# Designing a minibinder for a ribosomal L7/L12-like protein

This site on a ribosomal L7/L12-like protein from Nocardiopsaceae posed a mixed chemical problem: exposed hydrophobic side chains lay among acids and arginines, so a binder had to cover a greasy surface while accommodating both charges. All structures and binding effects described here were computed, not measured.

Target: MVVAVAGLFDRLLGGSQGPTPLTEEAIDEARLLIAEDKPIQAIKAIREHTGMGLVEAKSVADAIAEGRPVPGAPVANLADRARELRDQDRIADAVRLVATETGMTEDEAARFIGSLD

Starting binder: SREEFYRSLSMLELLREFGKARRAGDVEAAKIHLRLFRFYRRRETDPDDIALYDLRIEAAEKFLRENQ

Structure prediction before any mutation:
Amino acid sequence: MVVAVAGLFDRLLGGSQGPTPLTEEAIDEARLLIAEDKPIQAIKAIREHTGMGLVEAKSVADAIAEGRPVPGAPVANLADRARELRDQDRIADAVRLVATETGMTEDEAARFIGSLD
Amino acid sequence: SREEFYRSLSMLELLREFGKARRAGDVEAAKIHLRLFRFYRRRETDPDDIALYDLRIEAAEKFLRENQ
Repeated sequence: MVVAVAGLFDRLLGGSQGPTPLTEEAIDEARLLIAEDKPIQAIKAIREHTGMGLVEAKSVADAIAEGRPVPGAPVANLADRARELRDQDRIADAVRLVATETGMTEDEAARFIGSLD
Repeated sequence: SREEFYRSLSMLELLREFGKARRAGDVEAAKIHLRLFRFYRRRETDPDDIALYDLRIEAAEKFLRENQ
């Protein structure tokens, strides 16, 4: 029973089909560690959250340390998720998703969705 | 500083902070956000992210025209 073994493969129950997507929580933890001058610990935390390889995790940590937008952050996945809902003719759901995730208005979210391929 | 704080944020966090600043009428924050969106836009290569930054730049410019 899934509920009885919910903790057995946490990463699988998180919906991952491989490396777990880089979440805001993982980015926040890494950012704090980098602010404390602990970049190796930040890389380790990123890898533990996501399962990504060392090179990829270091790239994320470097972006945080340099004040650049983080590669692979949820916004990159947002367009794919919104496009999927739009393609299913779930326009209202796509608009709600974008507005909720970004804090933009629903009119702005609709315009963003309309600009996607 | 506020700018240092915003520069430390992920893209999604930065977008959310802009939304908060706009709802609060915070013109100074919006000016900082506009500079950062332009900075990141110039360096962006992913078409989906480019579209998003362009929309955010437009929104910040509109807000500043209406609230300065």

Below, target residues are labelled as such; all others are the binder's. The template means the best design at each point.

## The helical binding face and its edges

In trial 1, Glu13Asp + Asp48Lys underperformed the starting design in silico. Asp48, on helix 4, had formed a salt bridge with target Arg83 and rested against target Ala79 and Leu116. Lysine kept none of this, plausibly repelled by the arginine, although Asp13 gained contacts with target Pro71 and Gly72.

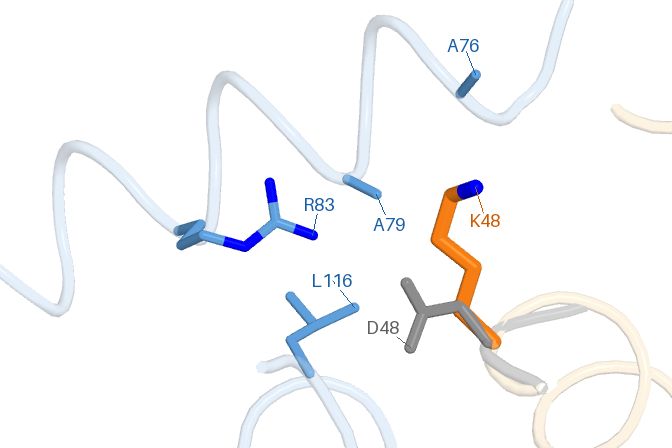
Asp48Lys, with the old side chain gray, the new one orange, and target Ala76, Ala79, Arg83 and Leu116 blue. In every panel, a dashed line is a polar contact in that particular model; the text goes by what most predictions agree on, which may be fewer bonds.

Trial 2, Leu12Asn + Asp48Ser, was computed to be strongly unfavorable. Leu12, on helix 2, had lain against target Val75 and Glu101. No reliable binding arrangement emerged, perhaps because a hydrophobic contact and a salt bridge were removed together.

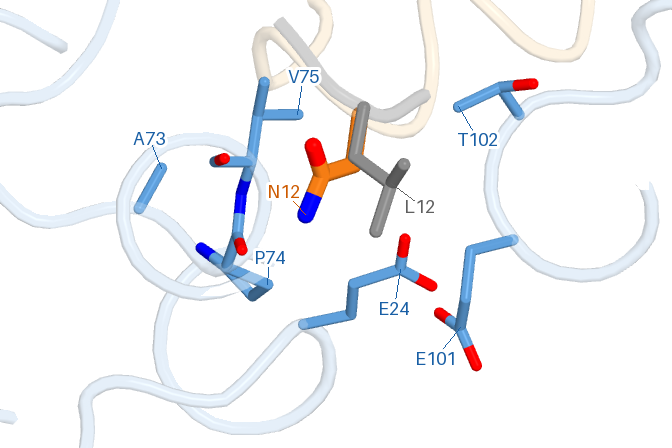
Leu12Asn, overlaid on the earlier pose near target Pro74, Val75 and Glu101.

Arg7Glu + Arg23Val underperformed badly in trial 3. The binder could not be placed with confidence, yet Arg7 had lacked a steady partner and Arg23 had only grazed target Gly103. Those contacts did not explain the result.

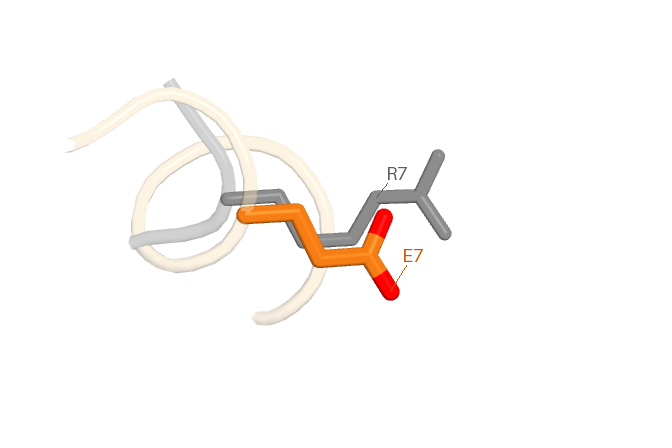
Arg7Glu, with no target residue close enough to draw.

## Around target Glu108 and Arg111

Phe5Tyr + Arg56Gln, trial 4, was predicted to stabilize the complex and became the template. On helix 4, Gln56 still touched target Met104, but exchanged a salt bridge to target Glu108 for a hydrogen bond. Arg22 already paired with that acid, so a second cation may have been dispensable. Position 5, on helix 1, made no lasting target contact, though its contribution could not be separated.

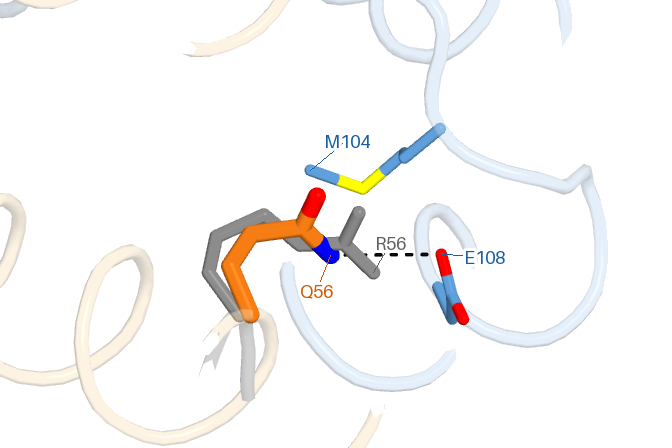
Arg56Gln beside target Met104 and Glu108.

Met11Leu + Glu58Asp underperformed this new template in trial 5. Leu11 preserved the contact with target Val75, but the shorter Asp58 lost the salt bridge to target Arg111, suggesting that reach mattered. The binder also shifted, separating Gln56 from its partners and Ala51 from target Phe112.

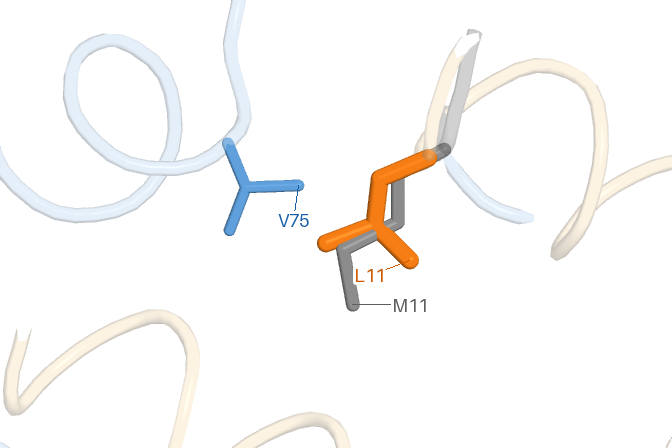
Met11Leu next to target Val75.

## The hydrophobic surface from target Phe112 to Val75

Trial 6, Asp46Asn + Ala51Leu, outperformed the template in silico, and both replacements were kept. Ala51 on helix 4 had reached only target Phe112, whereas leucine also covered target Ser115 and Leu116. Fuller burial of this patch was a likely reason, although Asn46, a loop residue without a steady target contact, was never tested alone.

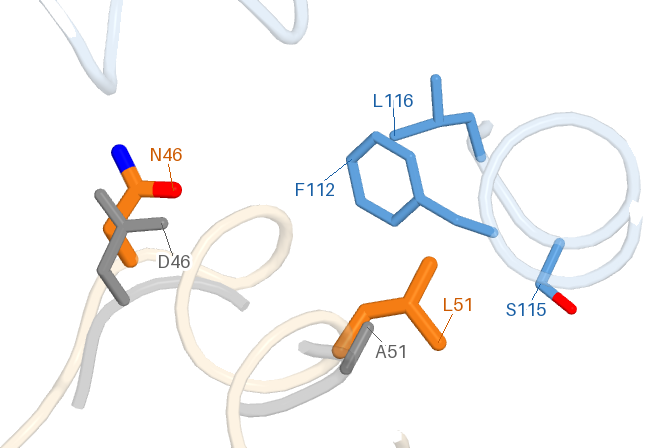
Ala51Leu + Asp46Asn, with target Phe112, Ser115 and Leu116.

Asp48Trp + Leu52Phe was predicted to destabilize the complex severely in trial 7. No dependable pose was found. Tryptophan removed the charge that paired with target Arg83, and phenylalanine may have crowded the spot where Leu52 had met target Phe112.

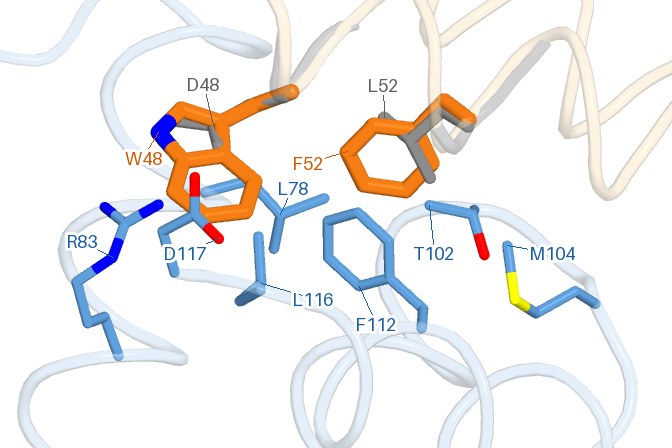
Asp48Trp + Leu52Phe, overlaid on the earlier pose near target Arg83, Phe112 and Leu116.

In trial 8, Leu12Asn + Ala59Val was computed to be highly unfavorable. The template's Leu12 had nestled against target Pro74, Val75 and Thr102, while asparagine only skimmed the surface. Val59 gained contact with target Glu108, but Arg16 lost its salt bridge to target Glu101 and Leu51 left target Phe112. As in trial 2, a polar amide seemed a poor substitute for leucine.

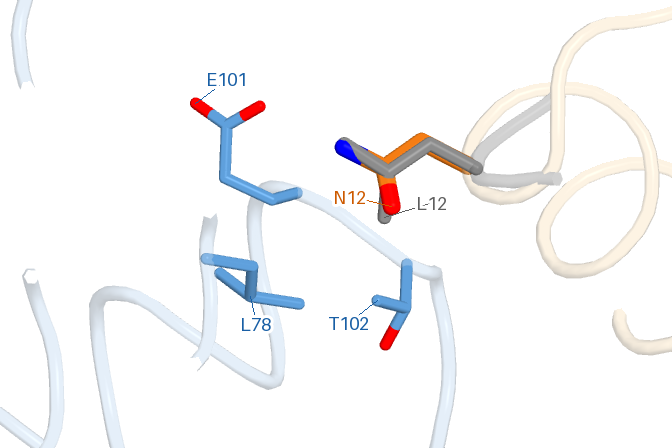
Leu12Asn with target Leu78, Glu101 and Thr102.

Arg23His + Leu52Ile, trial 9, was computed to be roughly neutral, leaving the template unchanged. Isoleucine maintained the contact with target Phe112, while histidine gave up a hydrogen bond to the backbone of target Gly103, which apparently mattered little.

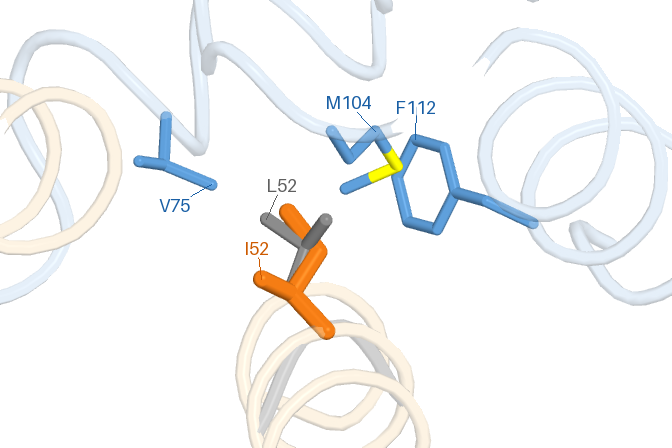
Leu52Ile among target Val75, Met104 and Phe112.

Trial 10, Ser10His + Gln56Ile, about matched the template in silico and was not carried forward. His10, in a loop, merely brushed target Val70 and Ala73. Ile56 stayed against target Met104 without hydrogen bonding to target Glu108, suggesting that this bond was optional.

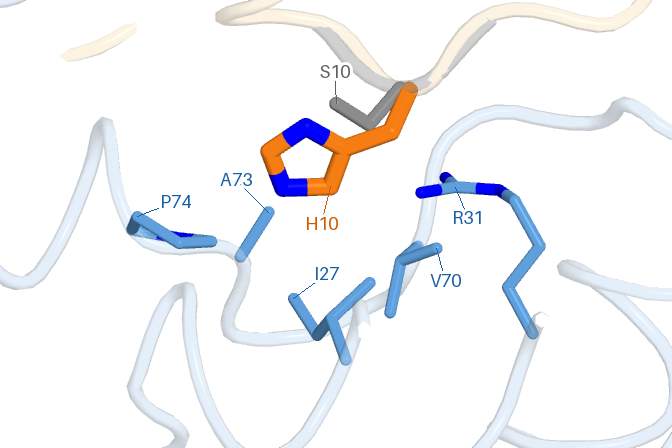
Ser10His near target Val70, Ala73 and Pro74.

Leu15Arg + Leu51Val underperformed by a wide margin in trial 11. Valine retained target Phe112 but no longer reached target Ser115 or Leu116. On helix 2, Arg15 touched target Val75 as well as target Thr102, while Leu12 lost both. A shortened hydrophobe and a charge intruding on nonpolar packing could each have contributed.

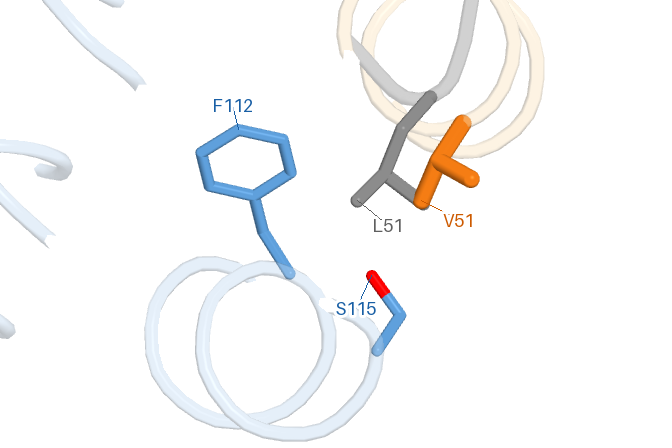
Leu51Val beside target Phe112 and Ser115.

In trial 12, Asp49Leu + Leu55Glu was predicted to destabilize the complex greatly, and no trustworthy placement resulted. Asp49 had scarcely reached target Val75, whereas Leu55 had leaned on target Arg111 and Phe112. Burying a carboxylate against an aromatic ring was probably costly, even with an arginine nearby.

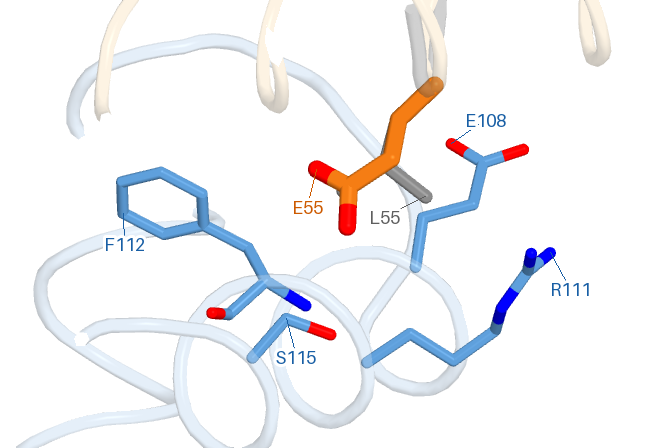
Leu55Glu, overlaid on the earlier pose near target Glu108, Arg111 and Phe112.

## Helix 2 and the target's acidic rim

Trial 13, Arg22His + Leu52Met, was computed to be very unfavorable. Histidine, shorter and mostly neutral, lost the salt bridge to target Glu108. Met52 spread from target Phe112 onto target Val75 and Met104, but Leu12 and Gln56, respectively, lost those same partners. Its extra contacts may have come at their expense.

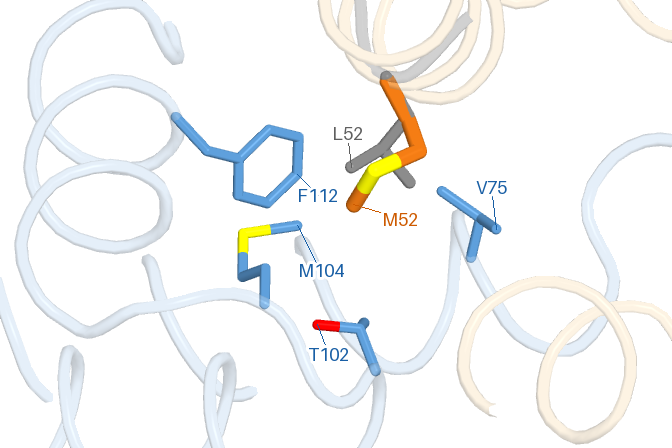
Leu52Met among target Val75, Thr102, Met104 and Phe112.

Arg16Glu + Arg22His sharply underperformed in trial 14, yielding no credible pose. Arg16 had formed a salt bridge with target Glu101 and hydrogen bonds to the backbone of target Glu101 and Thr102. Glutamate would have set acid against acid, while His22 again removed the countercharge for target Glu108.

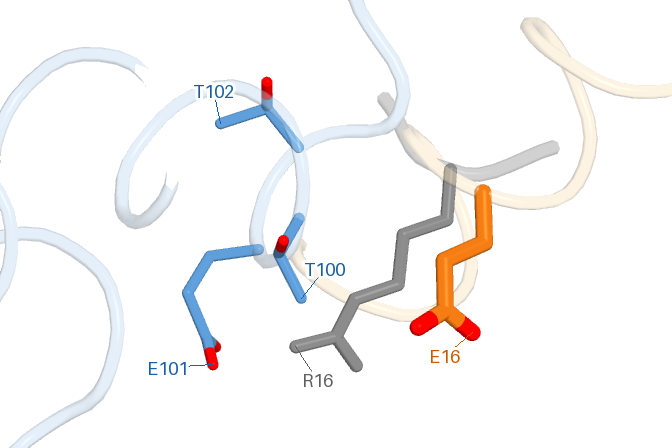
Arg16Glu, overlaid on the earlier pose near target Thr100, Glu101 and Thr102.

Leu15Phe + Asp49Asn was computed to be favorable in trial 15 and became the template. Phe15 lay on target Thr102, as leucine had, and Asn49 turned a glancing touch into packing against target Val75. A broader side chain at 15 or a neutral one beside the valine could have helped, even though some packing was lost elsewhere, including that of Gln56 with target Met104.

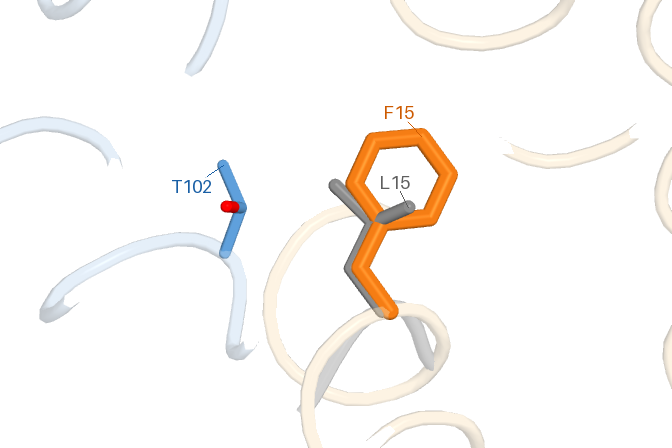
Leu15Phe next to target Thr102.

In trial 16, Arg22Asp + Arg23Ser was predicted to destabilize the complex and was dropped. Neither new residue held a target contact. Since Arg23 had only brushed target Gly103, the lost salt bridge between Arg22 and target Glu108 was the likelier cause.

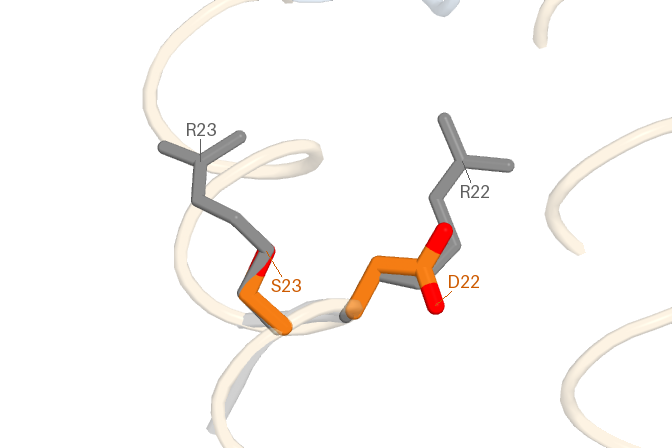
Arg22Asp + Arg23Ser, with no target residue near enough to show.

## The interface as a whole

The best design came from trial 15 and carried Phe5Tyr + Leu15Phe + Asp46Asn + Asp49Asn + Ala51Leu + Arg56Gln. It far outperformed the start in silico, with a confidently predicted interface.

Final binder: SREEYYRSLSMLELFREFGKARRAGDVEAAKIHLRLFRFYRRRETNPDNILLYDLQIEAAEKFLRENQ

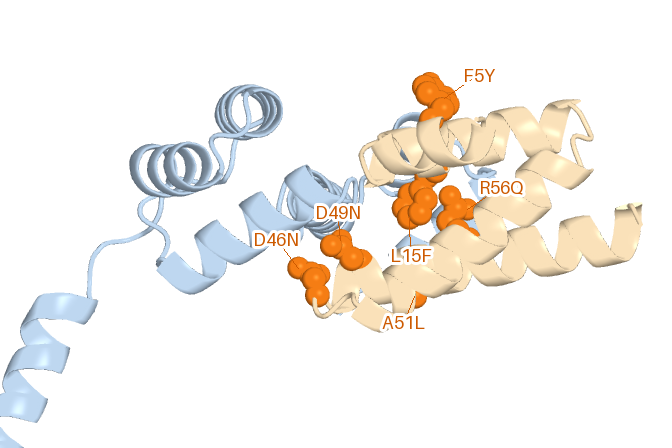
The final complex, with the target pale blue, the binder pale orange and side chains changed from the start as orange spheres.

Because replacements came in pairs, the preferences of single positions remained inferences. The predictions favored a nonpolar center: Met11 and Leu12 on target Val75, with neutral Asn49 alongside; Phe15 on target Thr102; and leucines at 51, 52 and 55 around target Phe112. Position 51 did best with enough length to reach target Ser115 and Leu116, while 52 tolerated isoleucine and 56 needed no charge.

Around that center, they favored complementary charges: Arg16 and Arg22 facing target Glu101 and Glu108, and Asp48 and Glu58 facing target Arg83 and Arg111. They disfavored designs that shortened, neutralized or reversed those charged side chains, made position 12 polar, or put a charge at 15 or 55.